# A nanobody against the flagellar protein FliT

A methionine on one helix of FliT, a flagellar protein from a Gammaproteobacteria bacterium, lay among several hydrophobic side chains of the starting nanobody. All structures and binding effects described here were calculated, with none measured.

Target sequence: MSYSEPLWSKVIMMTDKMLDHARQEHWPDVTVIESQRQVLIKQCFDSSTALSALATVRDNIMQVMRVDKEISQLCEKKRASIAIDLNGQRHSRKACQSYQQCG

Starting nanobody: QVQLVETGGGLVQAGGSLRLSCAASGNISSIILMGWFRQAPGKQRELVAAIFSIGIAGYADSVKGRFTISRDNTKGSVYLQMNSLKPEDTAVYYCAAKLDWRSLTEYDYWGRGTQVTVSS

Here is the predicted structure of the unmutated complex.
Amino acid sequence: MSYSEPLWSKVIMMTDKMLDHARQEHWPDVTVIESQRQVLIKQCFDSSTALSALATVRDNIMQVMRVDKEISQLCEKKRASIAIDLNGQRHSRKACQSYQQCG
Amino acid sequence: QVQLVETGGGLVQAGGSLRLSCAASGNISSIILMGWFRQAPGKQRELVAAIFSIGIAGYADSVKGRFTISRDNTKGSVYLQMNSLKPEDTAVYYCAAKLDWRSLTEYDYWGRGTQVTVSS
Repeated sequence: MSYSEPLWSKVIMMTDKMLDHARQEHWPDVTVIESQRQVLIKQCFDSSTALSALATVRDNIMQVMRVDKEISQLCEKKRASIAIDLNGQRHSRKACQSYQQCG
Repeated sequence: QVQLVETGGGLVQAGGSLRLSCAASGNISSIILMGWFRQAPGKQRELVAAIFSIGIAGYADSVKGRFTISRDNTKGSVYLQMNSLKPEDTAVYYCAAKLDWRSLTEYDYWGRGTQVTVSS
């Protein structure tokens, strides 16, 4: 499968859009874009992908994961704020896998 | 601190399938990469599959096309689906988790392992 520069440019663009929506608390939009990004990733990486191929795209993976971590932190901050407002109810700290729980 | 527990090992005939599970607990939000290693008696431990938190995965040549690593985004669980099993797949399988990028070969947390035995 190809993991060329146009692929990573698109994945990075989608990731940046996710961050922009997360900063505006448009959590449903974050979820939609994450799903679209996942489809693209699955088209390029499958059960035949060698471990050595991961090394060639490591920096691109790390760039995406750094932004995803920021999105996760924004989501957790929002969930903590909602939990305080709702008299302390709390949900899983892995809210970034389901951004709908933040909104 | 992270704890890892493997389940799903056992005895299976050649050509059969098994699904291994790795349940992670503790500070699992810090995990960036999870992997399955295996070690047969008298052999070095080898990485067979690894998956990043964003779902990108890779496989050792000896298992690609036959094994599939996956993860449950909400539970932090990782799975290894093993199809078309061969006697040479017999080993103790270990789940491992990595919290940083300093070394591709150094994992921070390890499970106790689960035995997989493939008979002909």

Numbering runs sequentially along each chain, without an antibody scheme. The methionine, target Met65, met binder Ile32 of CDR1 and Phe52 and Ile54 of CDR2. Binder Ile56 reached target Trp8, Ile41, Phe45 and Ile61, while Trp101 of CDR3 rested on target Arg58 and Met62. The backbone of binder Tyr59 hydrogen-bonded to that of target Thr49 and Leu51.

## 1. Positions 53 and 57

With threonine in place of binder Ser53 and glycine in place of Ala57, predicted affinity held. Before and after, position 53 only grazed target Met65, and position 57 target Thr49 and Leu54. Binder Ile54 gained contact with target Ile41, but the starting design remained the current lead.

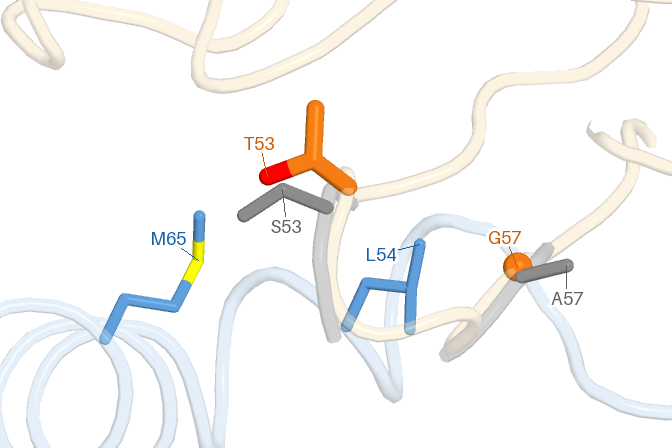
Thr53 and Gly57 near target Leu54 and Met65, with old side chains gray, new ones orange and target residues blue. Throughout, dashed lines are the polar contacts of just the one model drawn; the discussion ignores those that don't recur across predictions.

## 2. Position 54

The predicted affinity of the candidate with arginine in place of binder Ile54 came out far behind the current lead's. Isoleucine had nestled against target Val64 and Met65, and arginine left no reliable bound structure. A long, charged side chain probably suited that greasy surface poorly.

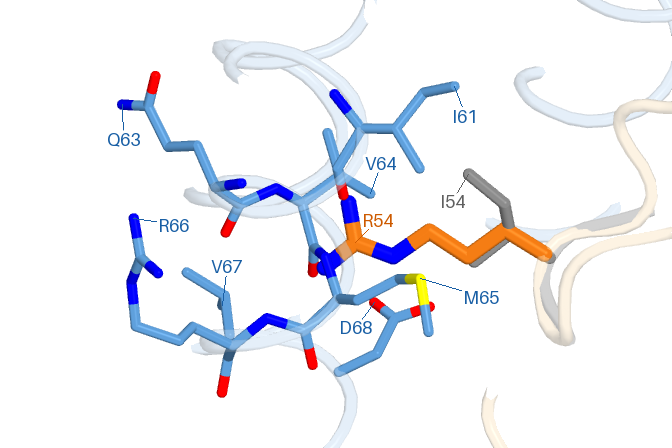
Arg54 laid onto the earlier pose, near target Val64, Met65 and Asp68.

## 3. Positions 54, 57 and 58

Tyrosine in place of binder Ile54, valine in place of Ala57 and aspartate in place of Gly58 shifted predicted binding sharply for the worse. No dependable complex emerged. Gly58 had skimmed target Thr49, Ala50, Leu51 and Leu54, a largely nonpolar setting for a carboxylate, but all three replacements added bulk and none could be singled out.

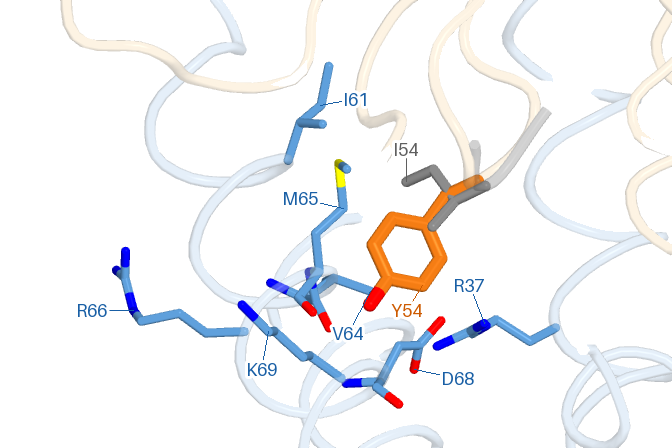
Tyr54 laid onto the earlier pose, near target Ile61, Val64 and Met65.

## 4. Positions 50, 57 and 58

The thing to know about tryptophan in place of binder Ala50, methionine in place of Ala57 and isoleucine in place of Gly58 was that together they greatly weakened the modelled interaction. The small originals had all brushed target Leu54, and the candidate could not be placed with confidence. Hydrophobic chemistry perhaps counted for little without room to hold it.

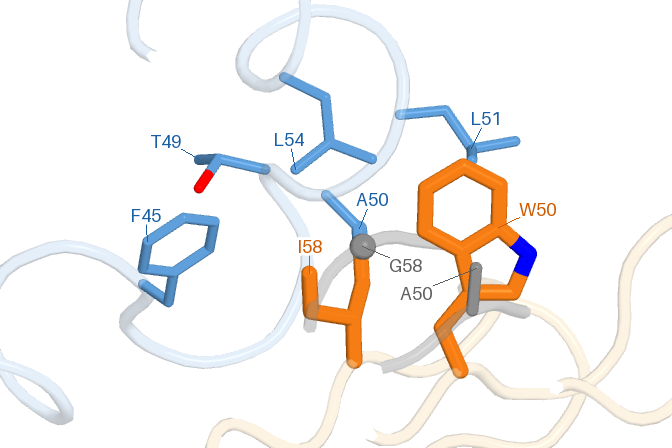
Ile58 and Trp50 near target Thr49, Leu51 and Leu54.

## 5. Positions 52 and 58

As I saw it, isoleucine in place of binder Phe52 with glutamine in place of Gly58 was a large loss for predicted binding. The ring had spanned target Leu54, Ile61 and Met65, and without a trustworthy pose its successor's contacts were unknown. Either the reshaped side chain at 52 or crowding at 58 could have been responsible.

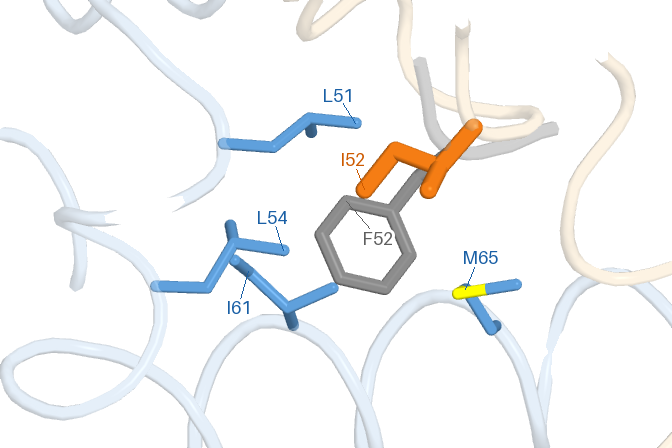
Ile52 near target Leu54, Ile61 and Met65.

## 6. Position 59

When histidine went in place of binder Tyr59, predicted affinity rose. Histidine kept tyrosine's contact with target Ser47 and its backbone pairing with Thr49 and Leu51, and added a hydrogen bond to the Ser47 backbone. Binder Gly65 lost its own bond to that backbone. The shorter ring probably put a polar nitrogen where the target loop could use it, and this candidate became the current lead.

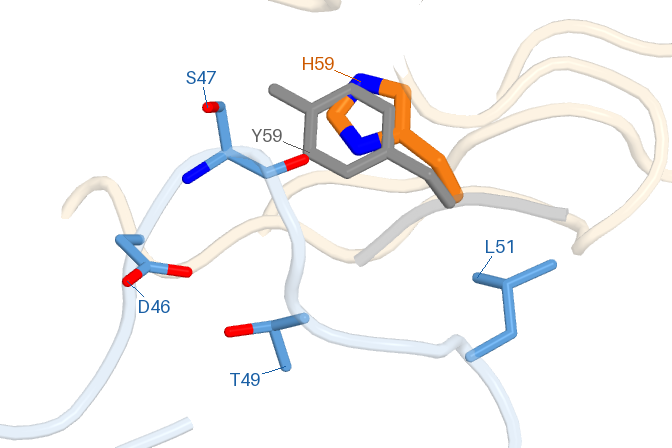
His59 beside target Asp46, Ser47, Thr49 and Leu51.

## 7. Position 57

The candidate with threonine in place of binder Ala57 came out even with the current lead in predicted affinity. Threonine added target Ser47 to alanine's glancing contacts with Asp46, Thr49 and Leu54. Binder Trp101 traded target Arg58 for Met65, while binder Ile32 left Met65 and Ile56 left Trp8. The rearrangement brought no net benefit, and the lead stayed.

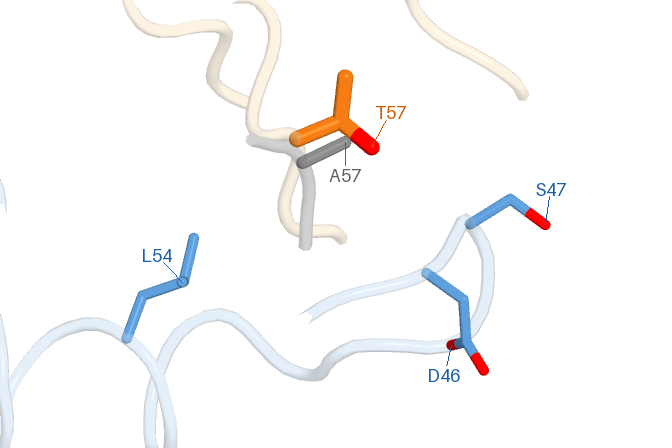
Thr57 near target Asp46, Ser47 and Leu54.

## 8. Positions 52, 54 and 58

Leucine in place of binder Phe52, arginine in place of Ile54 and methionine in place of Gly58 moved computed binding steeply downward. No credible pose remained for these neighbors of target Met65 and Leu54. Arginine alone had done as much in candidate 2, so this said little about the other replacements.

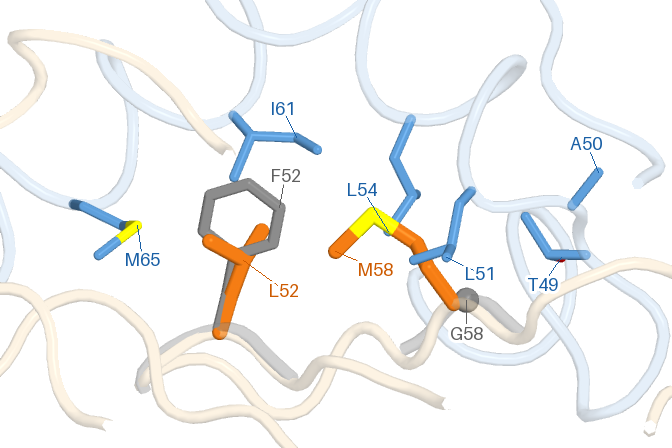
Met58 and Leu52 laid onto the earlier pose, near target Leu51, Leu54, Ile61 and Met65.

## 9. Position 53

The point about phenylalanine in place of binder Ser53 was that it weakened the predicted interaction. Serine had scarcely reached target Met65, whereas the ring pressed against both Ile61 and Met65. The nanobody shifted, however: its Ile32 lost target Met62 and Met65, and its Phe52 slid from Met65 toward Val57 and Arg58. The new contacts apparently displaced more useful ones.

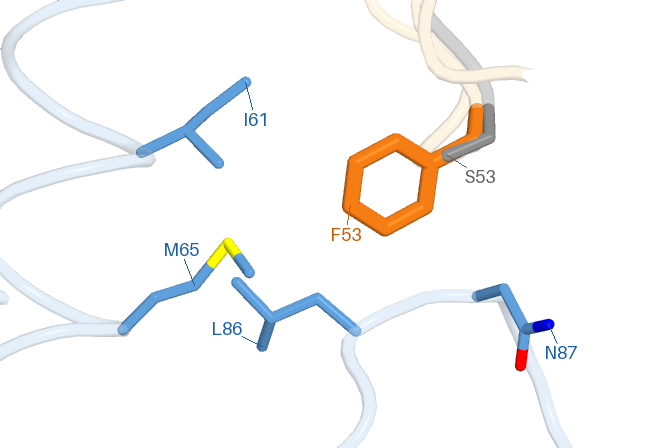
Phe53 near target Ile61 and Met65, with the old binder laid onto the new pose.

## 10. Position 106

To my eye, aspartate in place of binder Glu106 was a loss for computed binding. The replacement shortened a CDR3 side chain while keeping its charge. Neither version touched the target consistently, so the contacts did not explain the result.

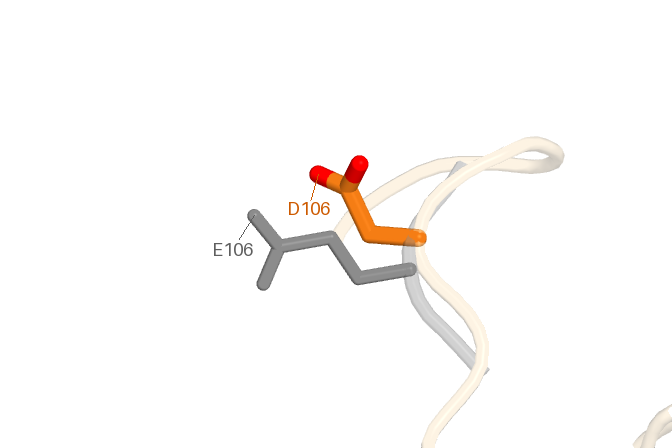
Asp106 in place of glutamate, with no target residue close enough to draw.

## 11. Positions 56 and 104

With threonine in place of binder Ile56 and proline in place of Leu104, predicted affinity fell a long way. Threonine kept target Trp8 and Ile61 but lost Ile41 and Phe45, and proline gave up leucine's contact with target Ala55. The pose moved, separating binder Ile54 from Met65 and breaking the His59 bond to Ser47. A smaller, polar residue may have underfilled the hydrophobic patch, though proline could also have distorted CDR3.

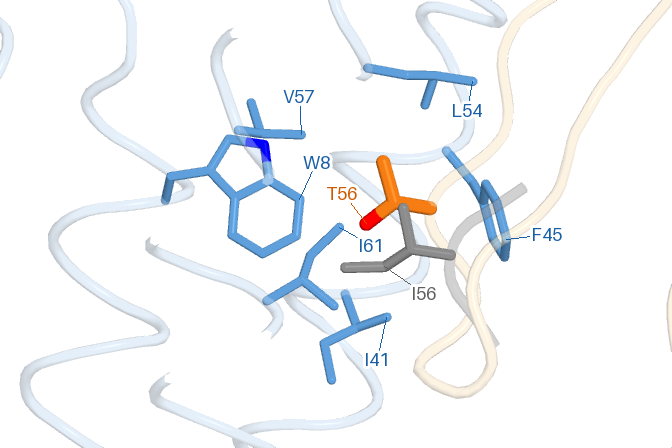
Thr56 among target Trp8, Ile41, Phe45 and Ile61.

## 12. Positions 32, 58 and 104

The candidate with tyrosine in place of binder Ile32, threonine in place of Gly58 and tryptophan in place of Leu104 trailed the current lead by far in predicted affinity. Ile32 had lain on target Met62 and Met65, Gly58 near Leu51, and Leu104 on Ala55. Each grew, and no convincing complex resulted. Crowding was plausible at any of them.

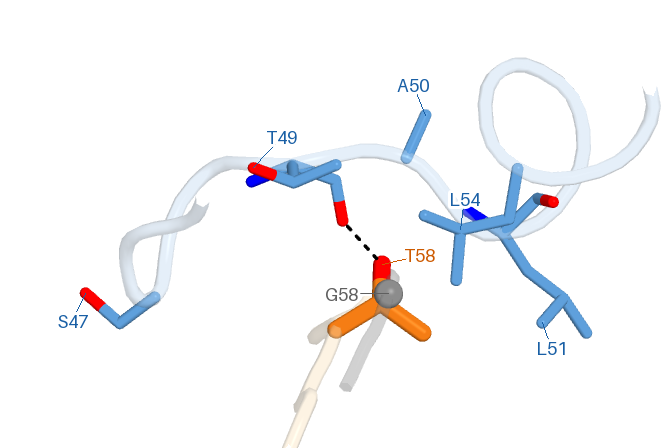
Thr58 near target Thr49, Ala50, Leu51 and Leu54.

## 13. Positions 52, 57 and 102

Leucine in place of binder Phe52, threonine in place of Ala57 and aspartate in place of Arg102 shifted predicted binding favorably. Leucine retained target Ile61 and Met65 but lost Leu54. Threonine stayed marginal and, as in candidate 7, binder Ile56 left target Trp8. Position 102 had no lasting contact either way, although reversing its charge may have eased repulsion from target Arg58.

Threonine alone had been neutral, which pointed toward the other replacements without separating them. All three entered the current lead.

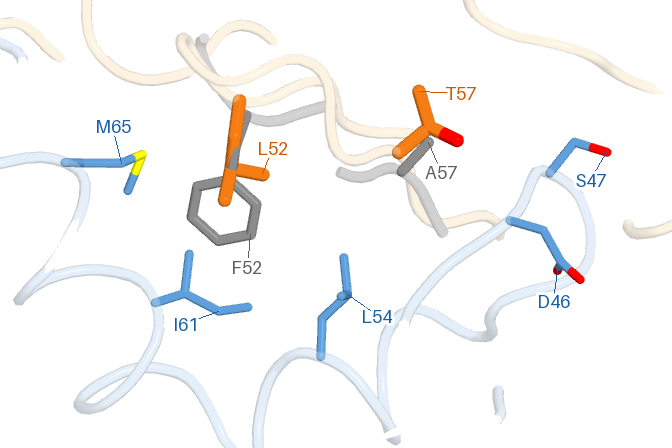
Leu52 and Thr57 near target Ser47, Leu54, Ile61 and Met65.

## 14. Position 54

What mattered about threonine in place of binder Ile54 was that it severely weakened the modelled interaction. Isoleucine had leaned on target Met65, and with threonine the binding mode became uncertain. Threonine is branched like isoleucine but smaller and polar. Taken with the arginine result, this suggested a need for well-fitted hydrophobic surface.

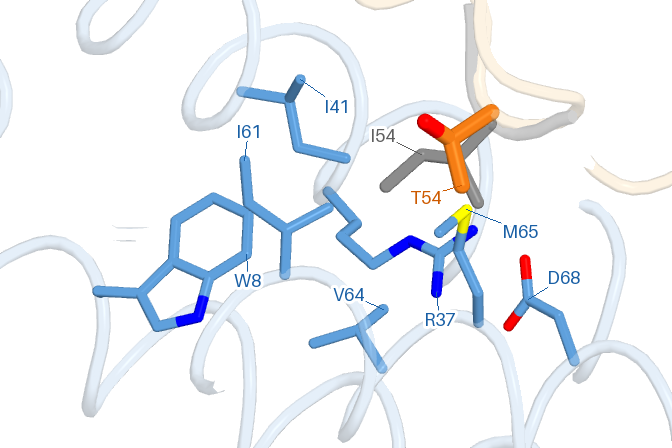
Thr54 laid onto the earlier pose, near target Ile41, Val64 and Met65.

## 15. Positions 98 and 105

In my reading, alanine in place of binder Lys98 with aspartate in place of Thr105 was a gain for predicted binding. Neither position held the target before or after, but the rest of CDR3 engaged more closely. Asp102 formed a salt bridge with target Arg58, Trp101 gained a backbone hydrogen bond to that arginine, and Leu104 met target Leu51.

Both replacements made the loop more negative, which may have helped it settle against Arg58. The pair was carried into the current lead.

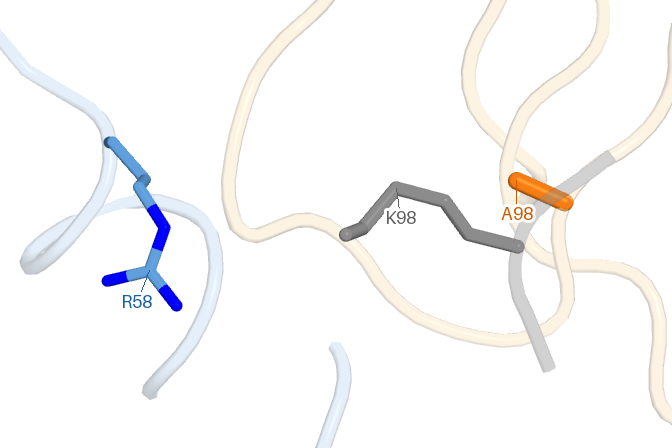
Ala98 in place of lysine, with target Arg58.

## 16. Positions 50 and 101

When glycine went in place of binder Ala50 and phenylalanine in place of Trp101, predicted affinity dropped steeply. Tryptophan had covered target Leu54, Arg58, Ile61 and Met62, whereas phenylalanine merely grazed Met62 and lacked the backbone bond to Arg58. The pose shifted, taking binder Leu52 and Ile54 off Met65. Position 50 stayed in faint contact near target Leu51, so the smaller ring was the likelier cause, though it was not tested alone.

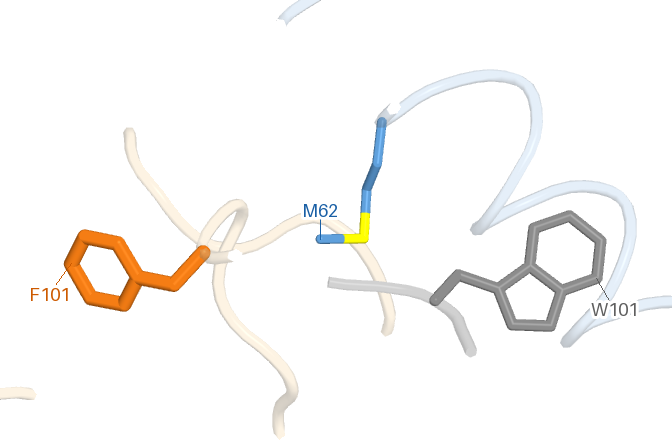
Phe101 near target Met62, with the old binder laid onto the new pose.

## 17. Positions 54 and 55

In predicted affinity, the candidate with valine in place of binder Ile54 and threonine in place of Gly55 finished far behind the current lead. Ile54 had touched target Met65 and hydrogen-bonded through its backbone to Gln38, with Gly55 close by. The new complex could not be modelled reliably. Valine may have been too short, or the turn may have needed glycine's flexibility.

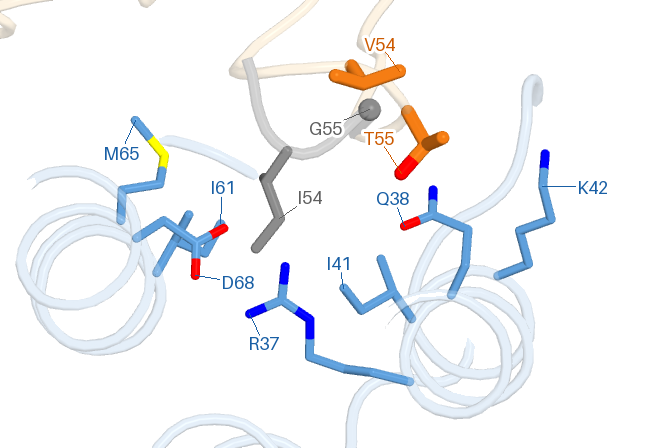
Val54 and Thr55 laid onto the earlier pose, near target Gln38, Ile41 and Met65.

## 18. Positions 54, 100 and 102

Arginine in place of binder Ile54, glutamate in place of Asp100 and histidine in place of Asp102 pushed expected binding far down. No well-defined pose survived. Asp100 had only brushed target Met62, but histidine removed the charge paired with target Arg58. Arginine at 54, costly alone in candidate 2, may have been cause enough.

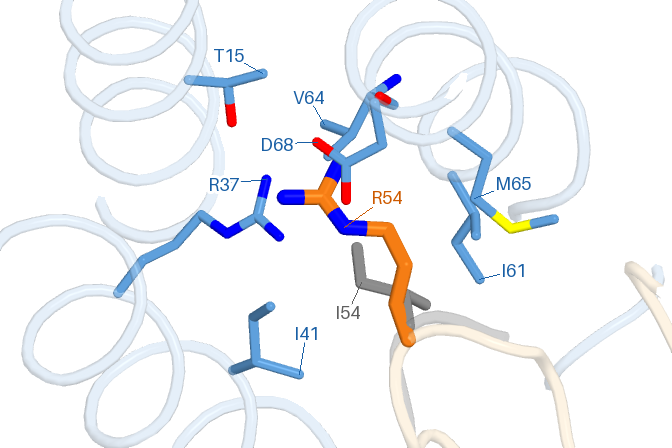
Arg54 laid onto the earlier pose, near target Arg37, Val64, Met65 and Asp68.

## What FliT asked of a binder

Candidate 15 was the best overall, carrying Leu52, Thr57, His59, Ala98, Asp102 and Asp105. Its interface was modelled with confidence, and its predicted binding far exceeded the starting design's.

Final nanobody: QVQLVETGGGLVQAGGSLRLSCAASGNISSIILMGWFRQAPGKQRELVAAILSIGITGHADSVKGRFTISRDNTKGSVYLQMNSLKPEDTAVYYCAAALDWDSLDEYDYWGRGTQVTVSS

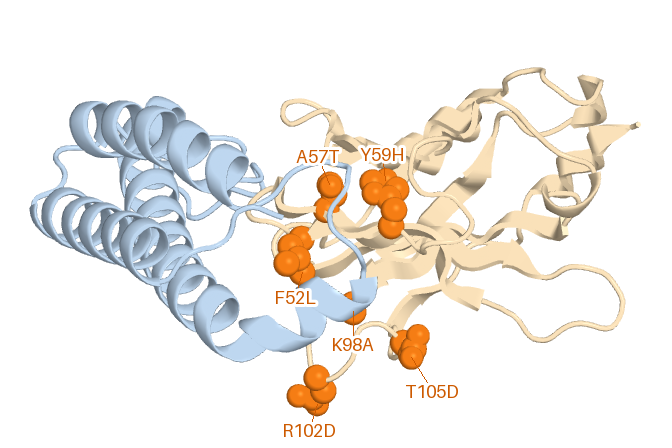
The final complex, with FliT pale blue, the nanobody pale orange and side chains that differ from the start as orange spheres.

The predictions favored moderately sized hydrophobic side chains around target Met65, supplied by binder Ile32, Leu52 and Ile54. Every candidate that replaced Ile54 fell far behind. Binder Ile56 suited the patch of target Ile41, Phe45, Leu54 and Ile61, and the broad ring of Trp101 spanned target Leu54, Arg58, Ile61 and Met62.

At the polar edges, they favored histidine at binder position 59, bonded to the target's Ser47 backbone, and a more acidic CDR3 with Asp102 facing target Arg58. Position 57 tolerated small residues.

They disfavored charged or polar residues at binder position 54, phenylalanine at 53 and, for no evident reason, aspartate at 106. Enlarging Gly58 or shrinking Ile56 or Trp101 also accompanied large predicted losses, although always alongside other replacements.